Target: BppU N-terminal domain-containing protein from unclassified Eggerthella.

Target sequence: MIDYALRLGVDKPIQNRAVTLRKGEKGNARLTMHVYQAAEELDLTLYDVALCVMPHGYELQCSVLNGEVVYEVEETLTAIEGDCRAYLRLSYDETDVIATQAFDIEVMEGIA

Starting minibinder sequence: QSFASRVIRKEDEFLELLQERGRASSEELRRVFEQQRRSLERRAESERDRAYVDAFARLHERFVQ

Folding the sequences together gives this model.
Amino acid sequence: MIDYALRLGVDKPIQNRAVTLRKGEKGNARLTMHVYQAAEELDLTLYDVALCVMPHGYELQCSVLNGEVVYEVEETLTAIEGDCRAYLRLSYDETDVIATQAFDIEVMEGIA
Amino acid sequence: QSFASRVIRKEDEFLELLQERGRASSEELRRVFEQQRRSLERRAESERDRAYVDAFARLHERFVQ
């Protein structure tokens, strides 16, 4: 299991390395994401969190565990080879929706 | 250069506007979103391109209601 640790701001960007995955990969990688506002970790207790991925339009549900956003990589994210751009969407209710900065996901060709 | 890259650039521009907090009204955000959507629709040449535009619209509508 490979764990990608990311720090994502909602008001100021934080530099991250690209996440690199292989086409068709599942059960081998996890994204662990910390969300920041005003240089402090945002309290995620009441938020629904989805990983939104362009250009394909994925909306991937995430877990919030111990103040961390966790997404275990599954086949949807890795189905198509190529470069993607992702961000977290934080929803309190229908009127309170915010987004983090985006980060890069590179889905490389699979290995035979 | 690729259409996928163009859609991603529009996404980044929109997210940047969202994060400027208190600068843009809901009406201005909606206007920018519709302008971006129309621009992408005009340049789309294939069913794949149109699917990318639909994905852009679907994901970003949540922010402009």

None of these binders was made or assayed; all structures and binding effects are computed predictions.

## Candidate 1: Gln36Lys/Leu59Gln

In the starting design, the first template, binder Leu59 in helix 3 lay against target Cys52, Met54, Gly57 and Glu59. Gln36 in helix 2 made no lasting contact. The pair appeared to impair predicted binding severely.

Gln59 hydrogen-bonded to the backbone of target Tyr58 but left Cys52 and Met54, while binder Lys36 stayed unengaged. Lost nonpolar contact may have mattered here, although neither replacement was tried alone.

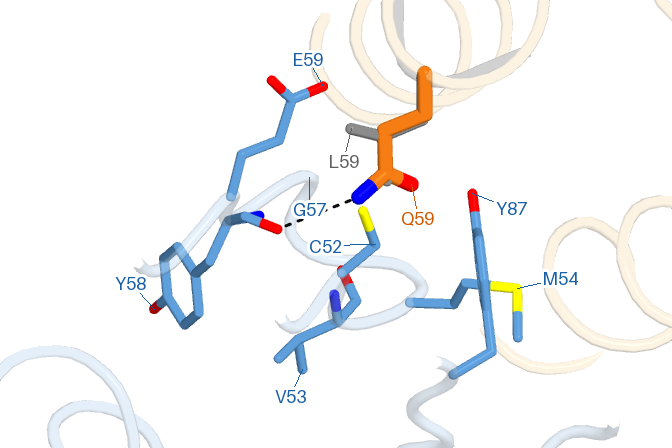
Leu59Gln, with the old side chain gray, the new one orange, and target residues including Cys52, Met54 and Tyr58 blue. Each close-up shows one of several predicted models, with close polar atoms joined by dashes; the text counts only contacts that most of the models share.

## Candidate 2: Glu11Asp/Tyr52Glu/Arg62Lys

Binder Glu11 in helix 1 touched target Met54 and Tyr87; in helix 3, Tyr52 met target Pro55 and Arg62 met target Arg89. Against the target, these replacements made for a far worse predicted binder.

The complex could not be modelled reliably. Shortening residue 11 and exchanging an aromatic ring for a charge beside proline could both have cost packing.

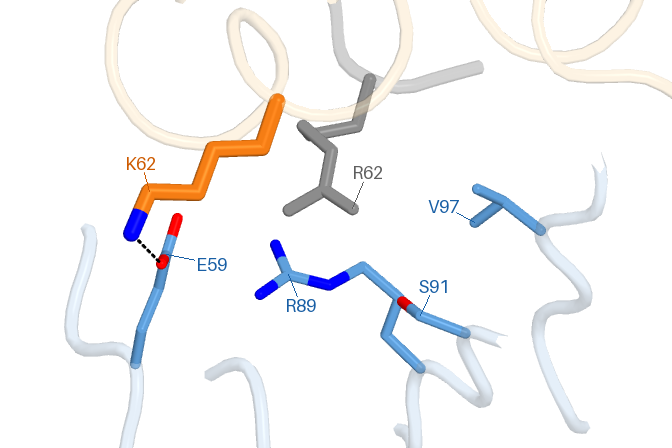
Arg62Lys near target Glu59, Arg89, Ser91 and Val97.

## Candidate 3: Gln19Met/Leu59Gln

Binder Gln19 in helix 1 touched target Val10 and hydrogen-bonded to the backbone of Ala99 and Thr100. Binder Leu59 covered the target's Cys52 patch. The candidate was predicted to stick about as well as the template, which was retained.

Met19 traded those hydrogen bonds for contact with the target's Val10–Pro13 loop and Gln101. Gln59 again bonded to the target's Tyr58 backbone. Methionine may have offset a cost at position 59, or the absence of Lys36 may explain the difference from candidate 1.

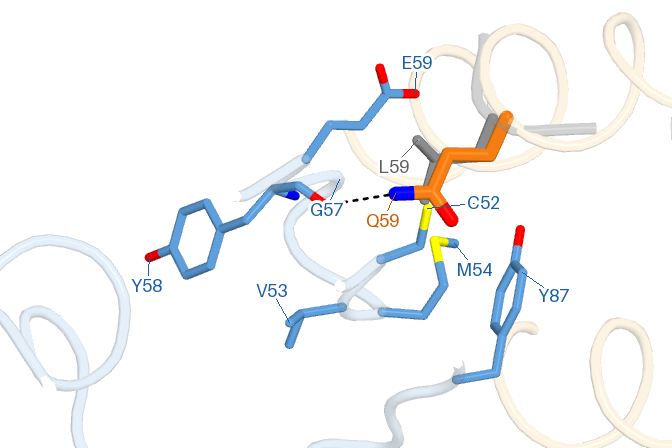
Leu59Gln beside target Cys52, Met54, Gly57 and Tyr58.

## Candidate 4: Ile8Ala/Arg21Glu/Gln65Arg

Binder Ile8 in helix 1 rested on target Met54 and Arg85. Among the binder's loop residues, Arg21 grazed target Ile98, and Gln65 hydrogen-bonded to the target's Glu94 backbone. The effect on the binder's predicted hold: much looser.

Ala8 reached only target Arg85, and the other new residues made no stable contact. The lost packing and hydrogen bond plausibly both contributed.

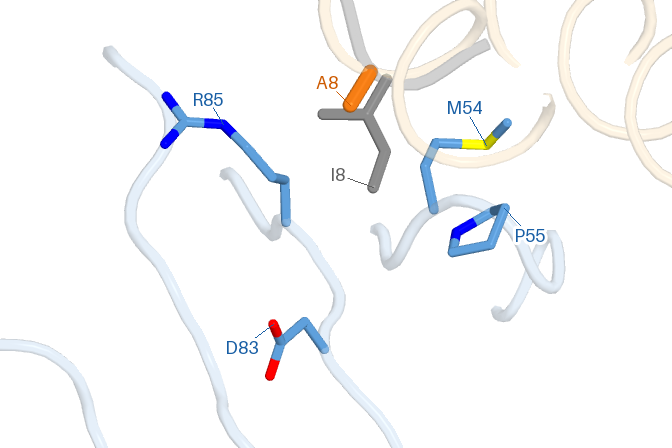
Ile8Ala near target Met54, Pro55, Asp83 and Arg85.

## Candidate 5: Ile8Met/Leu59Tyr/Arg62Leu

Binder Ile8 and Leu59 shared target Met54, while binder Arg62 lay near the similarly charged target Arg89. Our calculations indicated that the replacements strongly disfavored complex formation.

No dependable binding geometry emerged. Tyrosine may have been too bulky at position 59, outweighing any relief of charge repulsion.

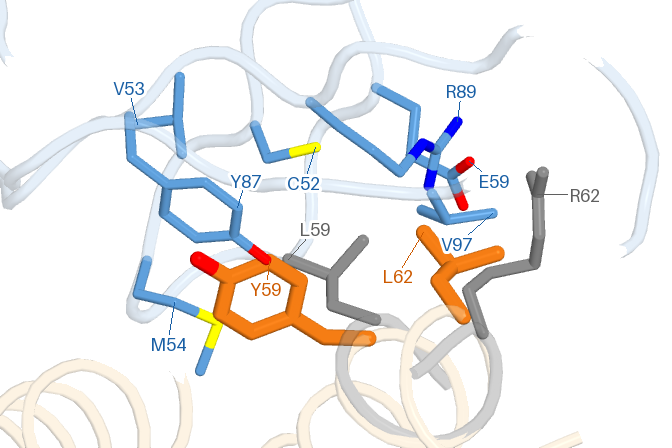
Leu59Tyr/Arg62Leu laid onto the template's pose, near target Cys52, Met54, Tyr87 and Arg89.

## Candidate 6: Glu11Met/Gln19Met/Leu59Val

Binder Glu11 lay on target Met54 and Tyr87, Gln19 bonded to the target backbone, and Leu59 covered the target's Cys52 patch. The combination appeared to improve predicted binding and became the template.

Met11 added target Arg85 to its neighbors, Met19 spread along the target's Val10–Pro13 loop, and Val59 kept leucine's partners. Binder Val7 and Ile8 also reached target Pro55, and binder His60 reached target Met54. Broader nonpolar packing probably helped, though no single replacement could be credited.

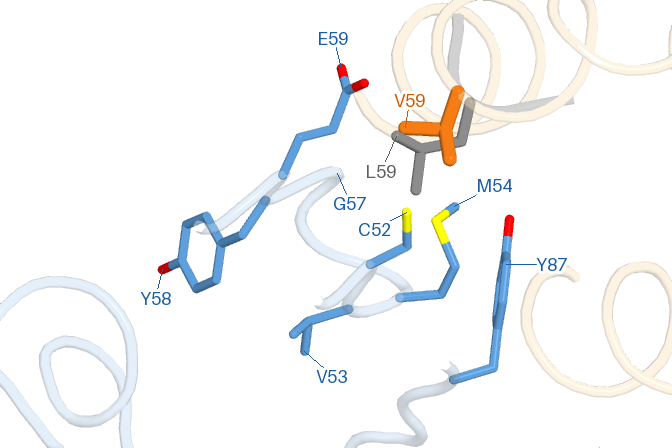
Leu59Val beside target Cys52, Met54, Gly57 and Glu59.

## Candidate 7: Leu15Gln/Arg58Gly

Binder Leu15 in helix 1 touched target Tyr87 and Ala102. Arg58 in helix 3 formed a salt bridge with target Glu59 and a hydrogen bond to the Gly57 backbone. The pair made for a much poorer predicted binder.

Its placement was uncertain. Glycine removed the bridging side chain and may have destabilized the helix, while glutamine probably suited the nonpolar site less well.

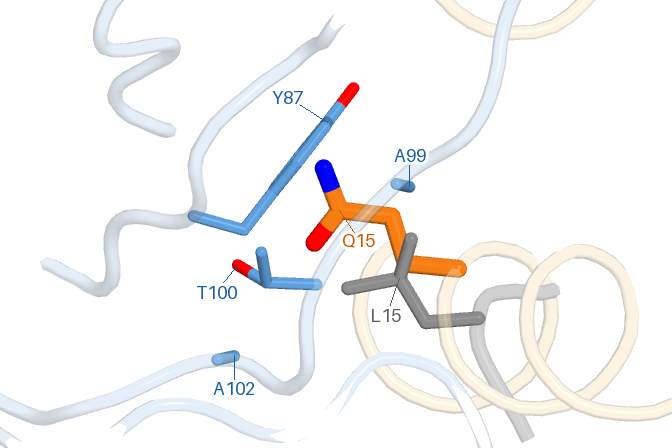
Leu15Gln laid onto the template's pose, near target Tyr87, Ala99, Thr100 and Ala102.

## Candidate 8: Leu15Asp/Ala55Thr

Binder Leu15 leaned on target Tyr87 and Ala102, and Ala55 in helix 3 skimmed target Met54 through Gly57. The binder bearing both replacements was expected to stick far worse than the template.

Modelling gave no trustworthy complex. Burying aspartate's charge was a likely penalty, and branched threonine tends to suit helices less than alanine does.

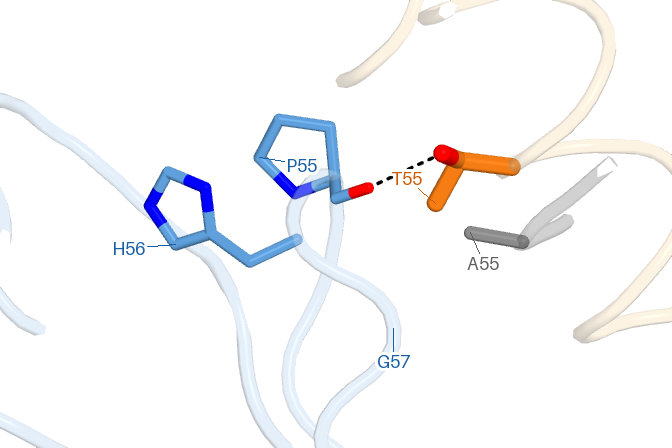
Ala55Thr near target Pro55, His56 and Gly57.

## Candidate 9: Met11Asp/Phe63Leu

Binder Met11 touched target Met54, Arg85 and Tyr87. Phe63 in helix 3 spanned target Tyr87, Arg89 and Val97 through Ala99. The computed effect on the binder's grip: far looser.

Asp11 hydrogen-bonded to target Tyr87 but lost Arg85, and binder Leu63 no longer reached the target's Val97–Ala99 strand. The smaller side chains probably left too much of the sheet uncovered.

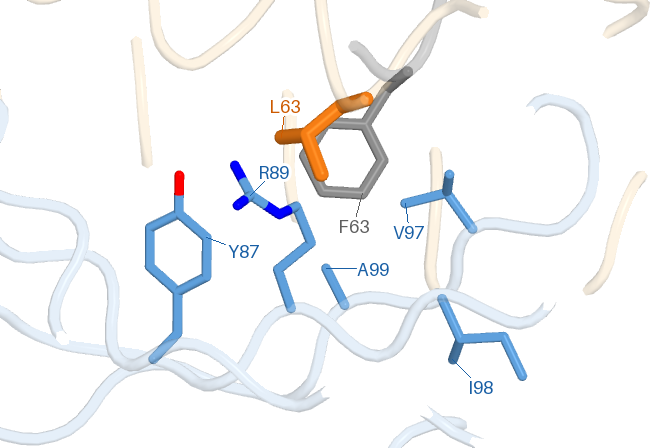
Phe63Leu near target Tyr87, Arg89, Val97, Ile98 and Ala99.

## Candidate 10: Asp12Trp/Phe56Glu

Binder Asp12 in helix 1 formed a salt bridge with target Arg85, while Phe56 in helix 3 only brushed target Met54. Calculations indicated that the pair heavily disfavored association.

The new contacts could not be established. Losing the charge pair and introducing a carboxylate near methionine were both plausible costs.

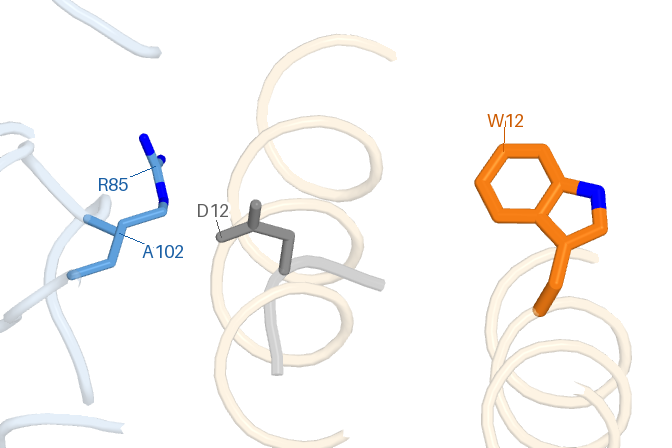
Asp12Trp laid onto the template's pose, near target Arg85 and Ala102.

## Candidate 11: Ala24Tyr/Val59Gln

Binder Ala24, in a loop, had no regular target partner; Val59 touched target Cys52, Met54, Gly57 and Glu59. The replacements appeared to strengthen modelled binding and were carried into the template.

Tyr24 remained unengaged. Gln59 exchanged contact with target Cys52 for a hydrogen bond to the Tyr58 backbone, and binder Arg21 reached target Val10 and Asp11. Given candidates 1 and 3, glutamine's value seemed to depend on the surrounding sequence; the contacts did not fully explain the gain.

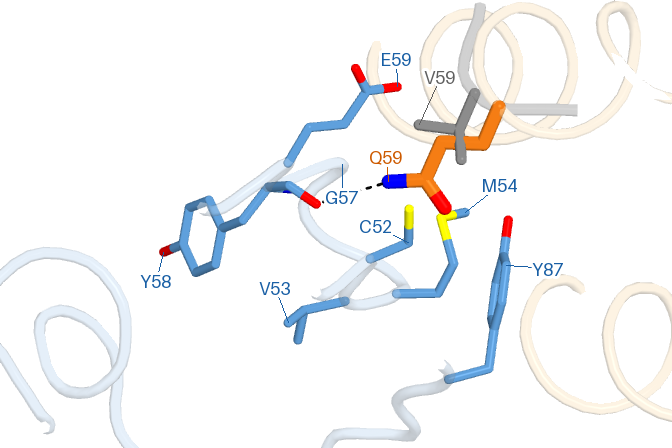
Val59Gln beside target Cys52, Met54, Tyr58 and Glu59.

## Candidate 12: Leu15Met/Arg21His

Binder Leu15 touched target Tyr87, and binder Arg21 lay against target Val10 and Asp11. Together the replacements made for a worse predicted binder.

Met15 retained target Tyr87, while His21 hydrogen-bonded to the target's Val10 backbone and still met Asp11. These similar contacts offered no clear explanation.

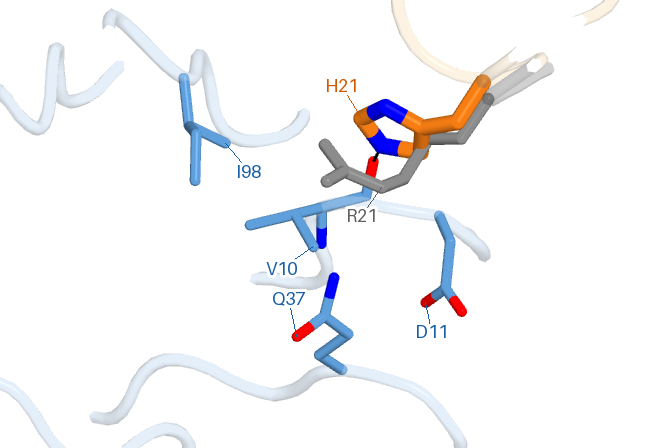
Arg21His near target Val10, Asp11, Gln37 and Ile98.

## Candidate 13: Ile8Phe/Phe63Met

Binder Ile8 touched target Met54, Pro55 and Arg85, and Phe63 stretched from target Tyr87 to the Val97–Ala99 strand. The candidate was predicted to stick less well than the template.

Phe8 added target Asp83 and Cys84, but Met63 lost target Tyr87 and Ile98, and binder Arg21 left the target's Val10 loop. Losing the ring at position 63 may have outweighed any gain at position 8.

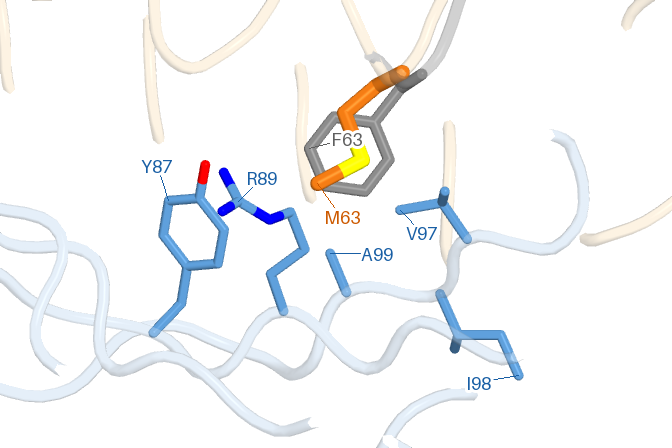
Phe63Met near target Tyr87, Arg89, Val97, Ile98 and Ala99.

## Candidate 14: Ile8Phe/Gln59Ile

Binder Ile8 sat against target Met54, Pro55 and Arg85. Gln59 touched target Met54, Gly57 and Glu59 and bonded to the Tyr58 backbone. The effect on the predicted hold: tighter. This candidate became the template.

Phe8 again extended to target Asp83 and Cys84, and Ile59 gave up the hydrogen bond but recovered target Cys52. Binder Arg58 regained its salt bridge with target Glu59. Added hydrophobic contact with Phe63 intact was the likely reason, though each replacement's share was unresolved.

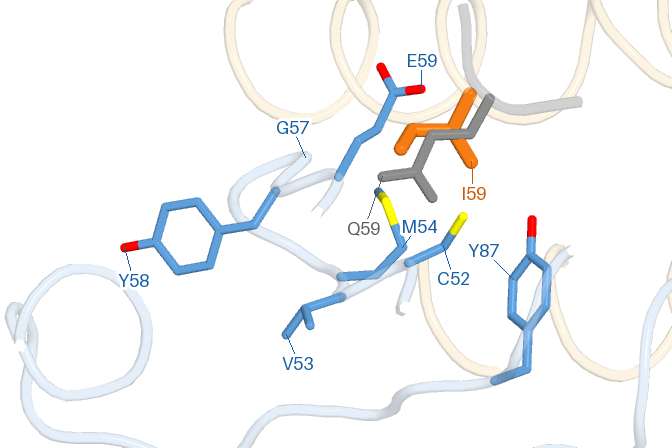
Gln59Ile beside target Cys52, Gly57, Tyr58 and Glu59.

## Candidate 15: Phe56Leu/Glu61Arg

In binder helix 3, Phe56 made glancing contact with target Met54, and Glu61 had no consistent target partner. Our calculations indicated that the pair worked strongly against complex formation.

No reliable arrangement was found, and such sparse contacts did not explain the loss. Phe56 may have supported the binder's own fold, or the charge reversal may have been unfavorable.

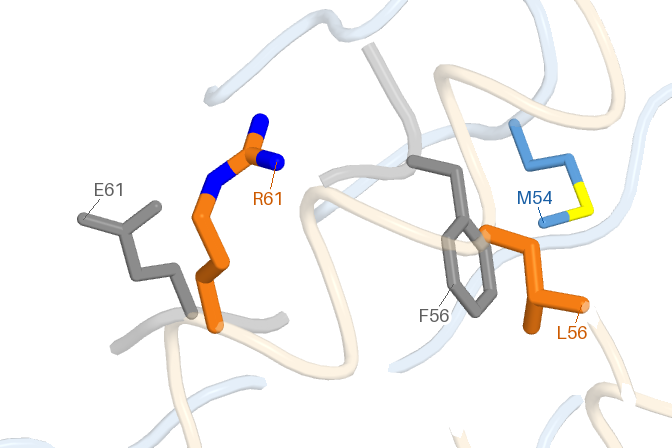
Phe56Leu/Glu61Arg with target Met54.

## Candidate 16: Asp12Gly/Phe63Asp

Binder Asp12 paired with target Arg85, and Phe63 covered target Tyr87, Arg89, Val97 and Ala99. The replacements appeared to weaken predicted binding greatly, so the template stood.

The binder could not be placed with confidence. Removing a salt bridge and an aromatic anchor together probably undermined both contacting helices.

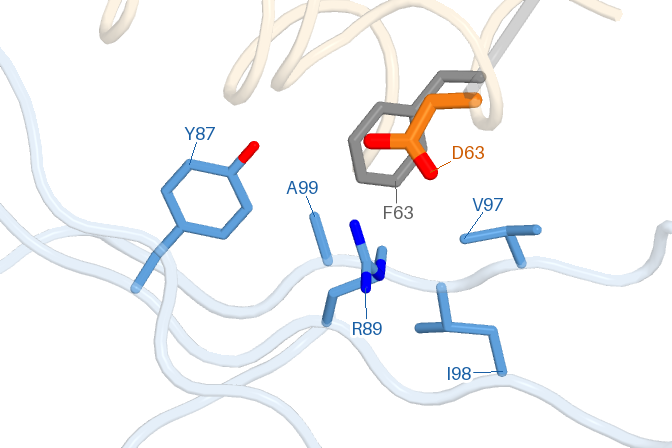
Phe63Asp laid onto the template's pose, near target Tyr87, Arg89, Val97 and Ala99.

## The final design and what the target wants

Candidate 14 was the best overall, with a confidently modelled interface and far better predicted binding than the start. It carried Ile8Phe/Glu11Met/Gln19Met/Ala24Tyr/Leu59Ile.

Final sequence: QSFASRVFRKMDEFLELLMERGRYSSEELRRVFEQQRRSLERRAESERDRAYVDAFARIHERFVQ

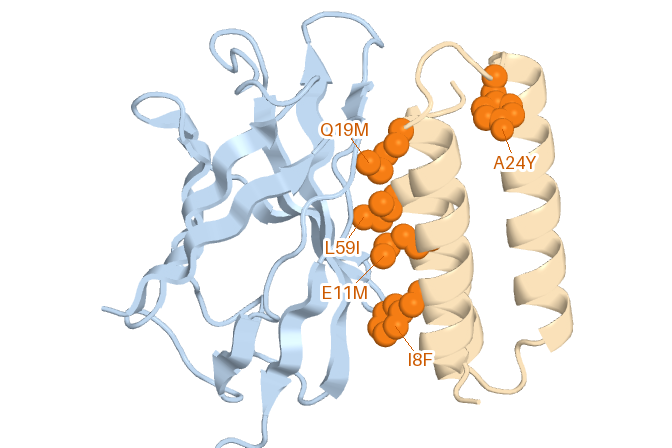
The final complex, with the target pale blue, the binder pale orange, and side chains that differ from the start as orange spheres.

The predictions favored broad nonpolar coverage of the target's strands and adjoining loops, although every replacement was judged alongside others. On binder helix 1, that meant phenylalanine at position 8 against target Met54, Pro55 and Asp83–Arg85, methionine at 11 and leucine at 15 against target Tyr87, and methionine at 19 along the target's Val10–Pro13 loop. On helix 3, it meant an aromatic ring at 63 across target Tyr87, Arg89, Val97 and Ala99, and a medium-sized side chain at 59: isoleucine beside target Cys52, or in some sequences glutamine.

The favored design also kept salt bridges from binder Asp12 to target Arg85 and from binder Arg58 to target Glu59. The predictions argued against combinations that put aspartate at binder position 11 or 63, polar residues at 15, alanine at 8, tyrosine at 59 or glycine in the contacting helices. They also argued for keeping binder Phe56, despite its slight contact with the target.